# Mutations in a minibinder against a winged helix-turn-helix regulator

The target was a winged helix-turn-helix transcriptional regulator from Actinomycetes.

Target sequence: MSGLSTAVRVRILAHLLDSPATVTELTQDLGLSQAAVSNHLRILRHLNLAKGTREGKNVVYSLPDNHVRTMISEIFEHIQHEDDDFQ

Starting binder: HSAAEIEAINKKEDMKIIEPVRRKLLRSIRLFKKGKLTLKEVERLFNSFKRTLKNNAKSPRRAEAYRLIVDFAWYLLKKYAARKAAQ

The predicted pose of the binder on its target:
Amino acid sequence: MSGLSTAVRVRILAHLLDSPATVTELTQDLGLSQAAVSNHLRILRHLNLAKGTREGKNVVYSLPDNHVRTMISEIFEHIQHEDDDFQ
Amino acid sequence: HSAAEIEAINKKEDMKIIEPVRRKLLRSIRLFKKGKLTLKEVERLFNSFKRTLKNNAKSPRRAEAYRLIVDFAWYLLKKYAARKAAQ
Repeated sequence: MSGLSTAVRVRILAHLLDSPATVTELTQDLGLSQAAVSNHLRILRHLNLAKGTREGKNVVYSLPDNHVRTMISEIFEHIQHEDDDFQ
Repeated sequence: HSAAEIEAINKKEDMKIIEPVRRKLLRSIRLFKKGKLTLKEVERLFNSFKRTLKNNAKSPRRAEAYRLIVDFAWYLLKKYAARKAAQ
């Protein structure tokens, strides 16, 4: 059961690496309830792995614009790069 | 503490603790892609990295954040490996 909760939070991080998102957009992408997504975002925010920014009447979630974003982006690039990953 | 001050504290702690492991994690990904490590060997290394980060974390909150970052890397690597197997 904890593995399923971790998998959801990891999928949220993967989405946010690609683009900022509202709760509604994440529910559509993940096929989860709004309550479940909101709770995972609360946890990610508490862990300093996501931030919320007010845009009109919605909150848009994103990766923090700091070392966390840099580290997550670097991991993604190392995995996705097909050529010249080697030093 | 303001939000900015809390973020600076988190950055300082994270950089001290996670940076050395980050380098080892990225190296293990490169070795896997070169065929020098199996996926199972990388899984064992990632579990060891999580143990090191947990032992060095200053709080359960930071330990959980570090675990999710490593689990994120593992999720992406498994997806990469599955894509290559399907080609």

All structures and binding effects described here were computed, and however plausible, none was measured.

## The target's C-terminal segment

The first mutant carried K34->R in binder helix 1, where the lysine lay against target F86. The mutation was predicted to be neutral, and the starting design remained the template. The arginine found no stable partner, so the F86 contact appeared dispensable.

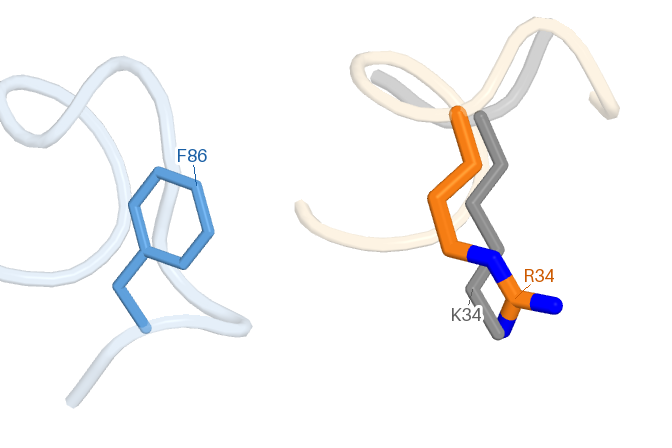
K34->R beside target F86, with the old side chain in gray, the new one in orange and target residues in blue. Only one of the repeated predictions is pictured each time, with dashes for its possible hydrogen bonds; only those that persist from model to model count as bonds in the text.

In E19->D + L76->V, binder E19 in helix 1 had no lasting target contact, while L76 in helix 3 touched target F76 and I79. This mutant was predicted to bind more tightly and became the template. D19 remained essentially free, and V76 kept the leucine's partners. The compact valine may have fitted this hydrophobic patch more comfortably, but neither mutation was tested alone.

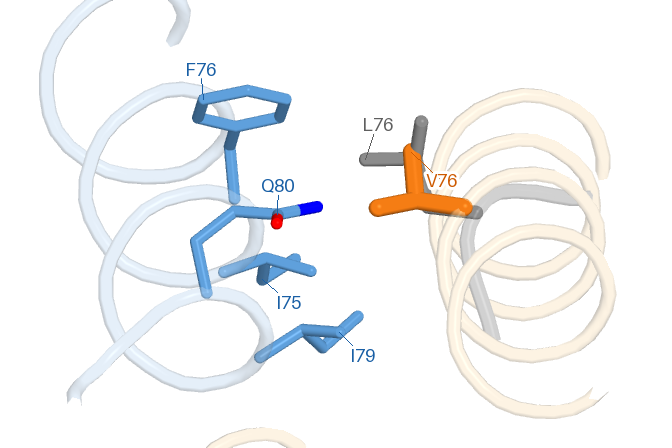
L76->V with target I75, F76, I79 and Q80.

P60->A + V76->A replaced a non-contacting proline in helix 3 and the valine facing target F76 and I79. The pair was predicted to be neutral and was not kept. A60 stayed off the target and A76 only grazed the patch, suggesting that close packing there was not essential.

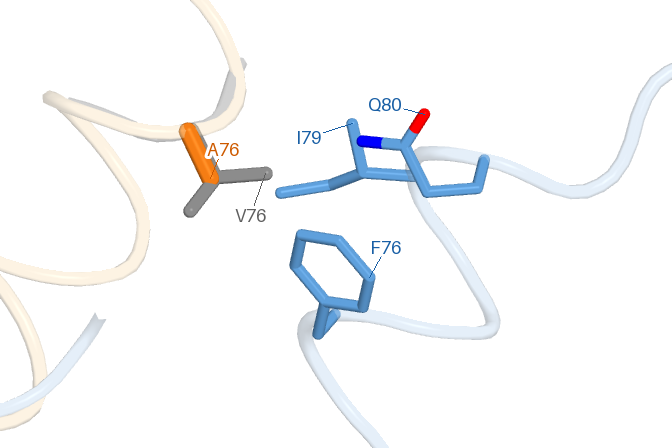
V76->A with target F76, I79 and Q80.

## Margins of the interface and helix 1

D14->G + Y75->F altered a helix 1 aspartate that hydrogen-bonded to target H67 and a helix 3 tyrosine resting on target V10 and R11. The mutant was a poorer predicted binder than the template. F75 preserved the ring's contacts, whereas G14 made none, and binder E7, K11 and I18 lost contacts with target N66, H67 and M71, respectively. Glycine may have loosened helix 1, although the missing tyrosine hydroxyl could also have mattered.

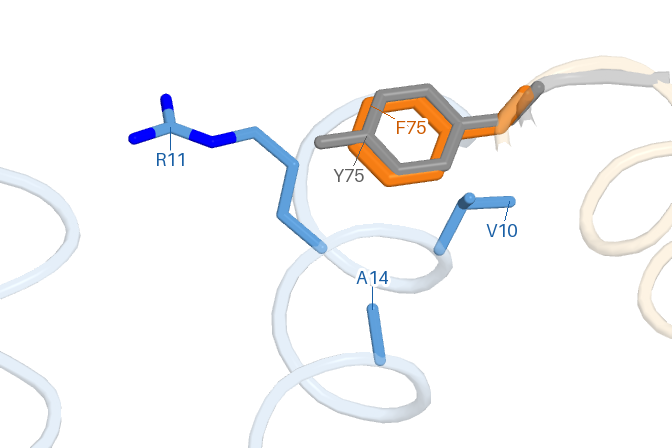
Y75->F with target V10, R11 and A14.

R62->M removed a helix 3 side chain that hydrogen-bonded to the backbone of target L47. Predicted binding was essentially unchanged, and the template stayed. M62 made no steady contact and binder D14 lost its bond to target H67, but new interactions, including one between binder R30 and target H78, may have compensated.

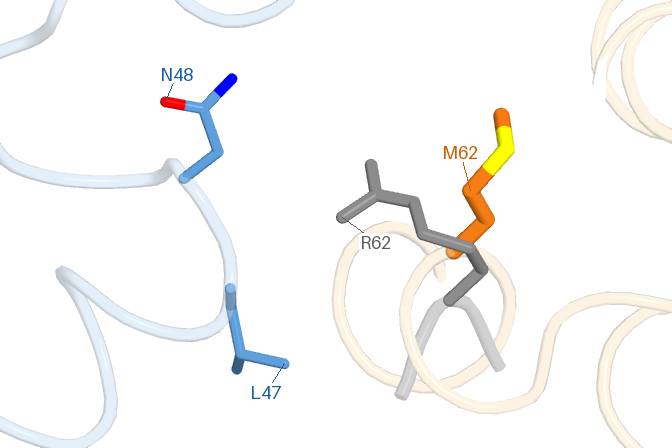
R62->M with target L47 and N48.

I18->E + I29->P changed two helix 1 isoleucines, the first touching target M71 and the second target H78 and I79. The mutant was predicted to bind far worse, and no reliable bound arrangement emerged. Either mutation could have been responsible: glutamate put a charge at a hydrophobic contact, and proline, lacking a backbone amide hydrogen, tends to break helices.

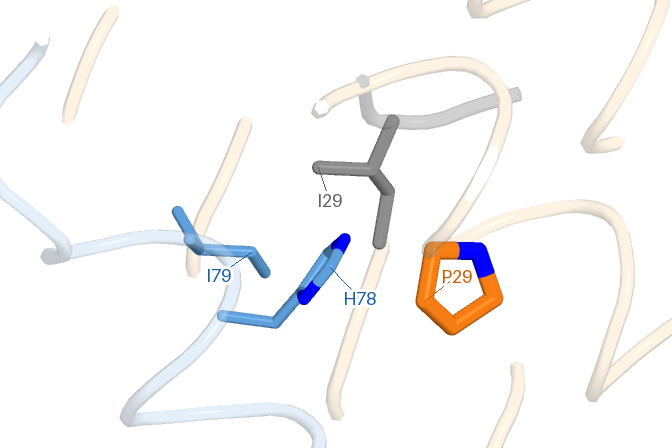
I29->P with target H78 and I79, the mutant overlaid on the earlier design's pose.

## The hydrophobic center and the H67 side

F72->L changed the helix 3 residue nestled among target V10, L13, A14, I72 and I75. This single mutation was predicted to be strongly deleterious. Leucine retained most of those partners but lost I75, while binder L68 and D71 came away from target T6. The aromatic ring probably filled the pocket, and seated helix 3, in a way the smaller side chain could not.

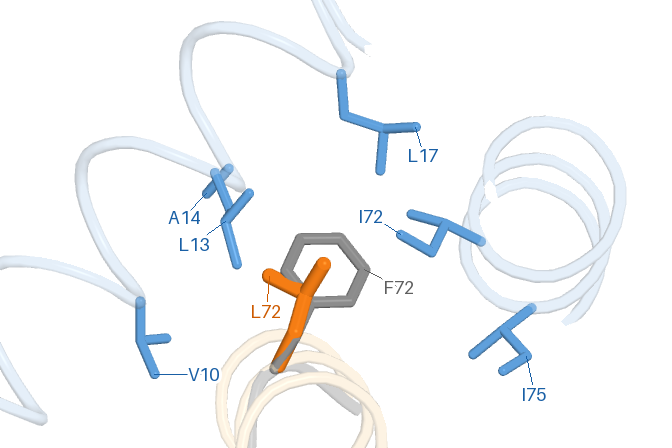
F72->L with target V10, L13, A14, L17, I72 and I75.

K11->E + V76->L reversed the charge of a helix 1 residue lying against target H67 and restored leucine opposite target F76 and I79. The combination was predicted to diminish binding. E11 hydrogen-bonded to H67 as binder D14 lost its hold on that residue, and L76 touched the same partners as valine. The result was consistent with a preference for valine over leucine, but competition between the two nearby acids could also explain it.

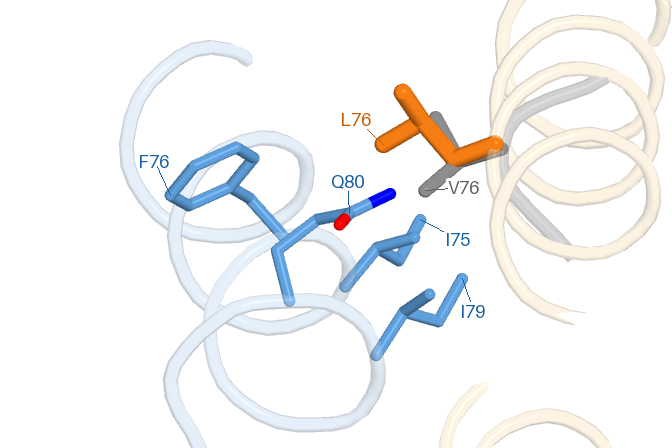
V76->L with target I75, F76, I79 and Q80.

D14->K revisited the aspartate bonded to target H67, this time alone. The mutant was predicted to bind much more weakly. K14 had no steady partner, and binder E7, K11 and I18 lost the same contacts as in the glycine mutant. Both results suggested that aspartate helped position this stretch of helix 1, and lysine may also have added repulsion in an already basic binder.

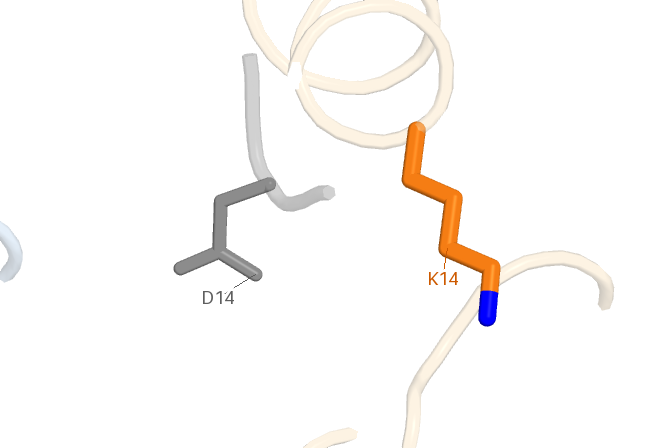
D14->K, with the old binder overlaid on the new pose and no target residue near enough to draw.

## The loop and the start of helix 3

A57->L enlarged a binder loop residue that had no stable contact with the target. The mutation was predicted to boost binding, and this mutant became the template. L57 also stayed off the target, but binder Y66 gained a hydrogen bond to target H67, R30 bonded to target H78, and K33 settled against target I79. Binder E7, K11 and D14 lost interactions with target N66 and H67, so the D14 hydrogen bond itself was not indispensable. The effect was presumably indirect, perhaps through the binder's own packing; the contacts alone did not explain it.

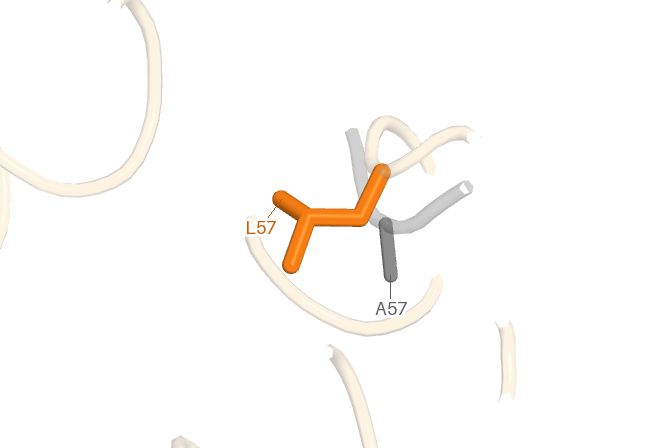
A57->L, with no target residue near enough to draw.

E64->A shortened a helix 3 side chain that leaned on target L47. It was predicted to be neutral and was not carried forward. Alanine scarcely reached L47, implying that this peripheral contact contributed little.

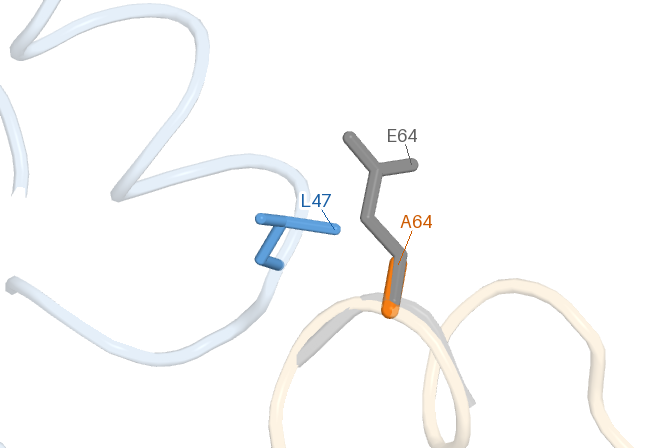
E64->A with target L47.

K33->A + A65->R replaced a helix 1 lysine that hydrogen-bonded to the backbone of target H78, I79 and H81, along with a helix 3 alanine against target L49. The mutant was a much poorer predicted binder. A33 only brushed H78, while R65 reached the backbone of target L47 and N48. The binder shifted, breaking the salt bridge between its R22 and target E74. Loss of the lysine's grip on the end of a target helix, crowding by arginine, or both may have been the cause.

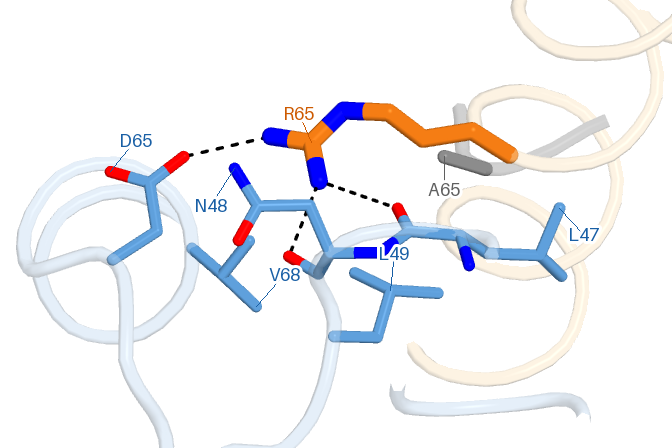
A65->R with target L47, N48, L49, D65 and V68.

## Along helices 1 and 3

R67->M + V76->E changed two helix 3 residues: an arginine then without a steady partner, and the valine on target F76 and I79. The pair was predicted to be neutral, leaving the template in place. M67 made no contact, and E76 only skimmed target A14, F76, I79 and Q80. Position 76 may have been exposed enough for a charge to escape burial.

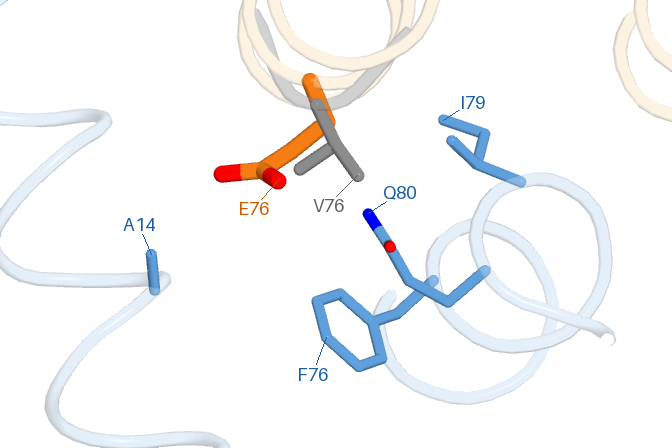
V76->E with target A14, F76, I79 and Q80.

N10->D + D19->E involved helix 1 residues that were, respectively, clear of the target and just within reach of its H67. The mutant was predicted to bind neither better nor worse and was not adopted. D10 stayed free, and the longer E19 hydrogen-bonded to H67, an exposed interaction that probably offered little over bonding to water.

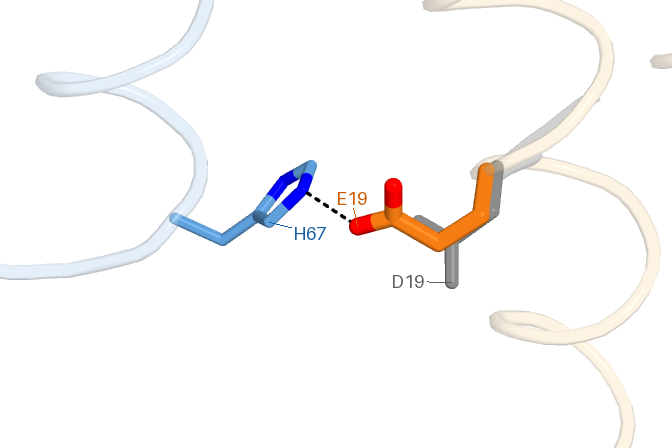
D19->E with target H67.

R22->W replaced the helix 1 arginine that lay across target M71 and formed a salt bridge with target E74. The mutation was predicted to diminish binding sharply. Tryptophan touched M71 and I75 and hydrogen-bonded to E74, but the charge pairing was gone. Binder L25 and L26 lost target I75, and Y66 lost its bond to target H67, suggesting that the rigid ring also displaced useful contacts.

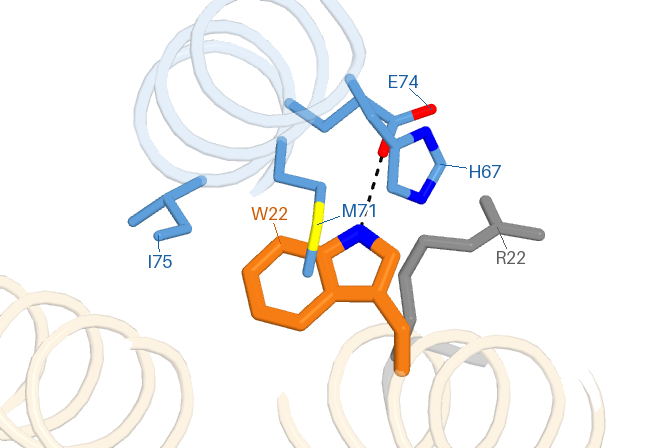
R22->W with target H67, M71, E74 and I75.

D71->E + Y80->K altered helix 3 residues touching target T6 and I79, respectively. The mutations were together predicted to be neutral and were not kept. Both new side chains retained those partners, with the lysine's hydrocarbon stem plausibly standing in for the ring.

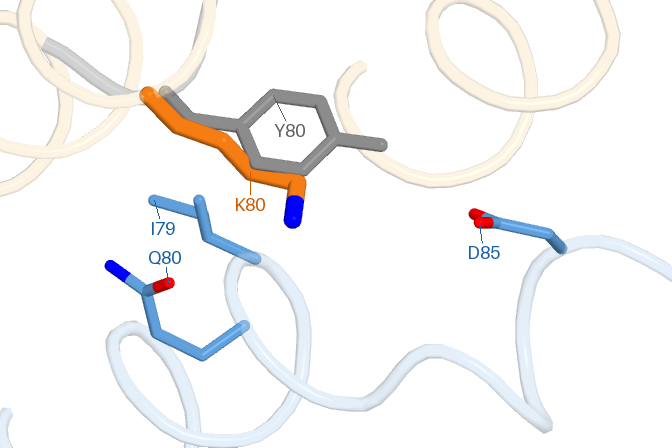
Y80->K with target I79, Q80 and D85.

## The resulting interface

The best design carried E19->D + A57->L + L76->V and was predicted to bind far better than the starting design, with a confidently modelled interface.

Final binder: HSAAEIEAINKKEDMKIIDPVRRKLLRSIRLFKKGKLTLKEVERLFNSFKRTLKNNLKSPRRAEAYRLIVDFAWYVLKKYAARKAAQ

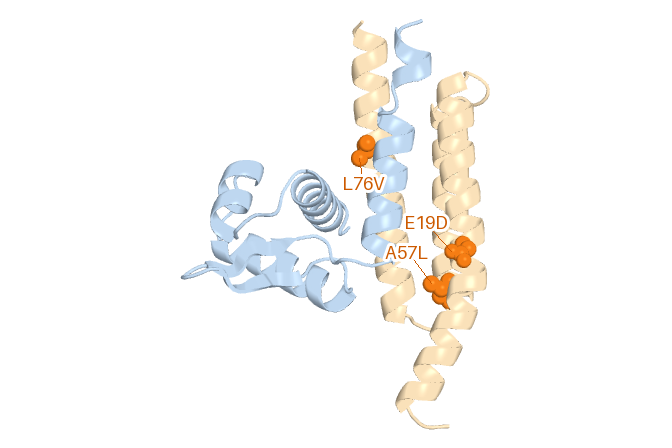
The final complex, with the target in pale blue, the binder in pale orange and side chains that differ from the start as orange spheres.

The predictions favored a hydrophobic core bordered by charged anchors. Binder position 72 needed its phenylalanine, rather than leucine, in the pocket formed by target V10, L13, A14, I72 and I75. Position 22 favored arginine paired with target E74 over a bulky aromatic. Around these, binder L25, L26, I29, L68 and I69 supplied nonpolar packing, while Y66 and R30 hydrogen-bonded to target H67 and H78.

Away from the core, the predictions favored leucine at binder position 57 and aspartate over lysine at 14. Valine suited position 76, although alanine and glutamate were tolerated in paired mutants, and positions 34, 62 and 64 each accepted a substitution. On the weaker evidence of paired mutations, the predictions favored keeping K33 and a small residue at 65, and avoiding a charge at 18 or a helix-weakening glycine or proline in helix 1.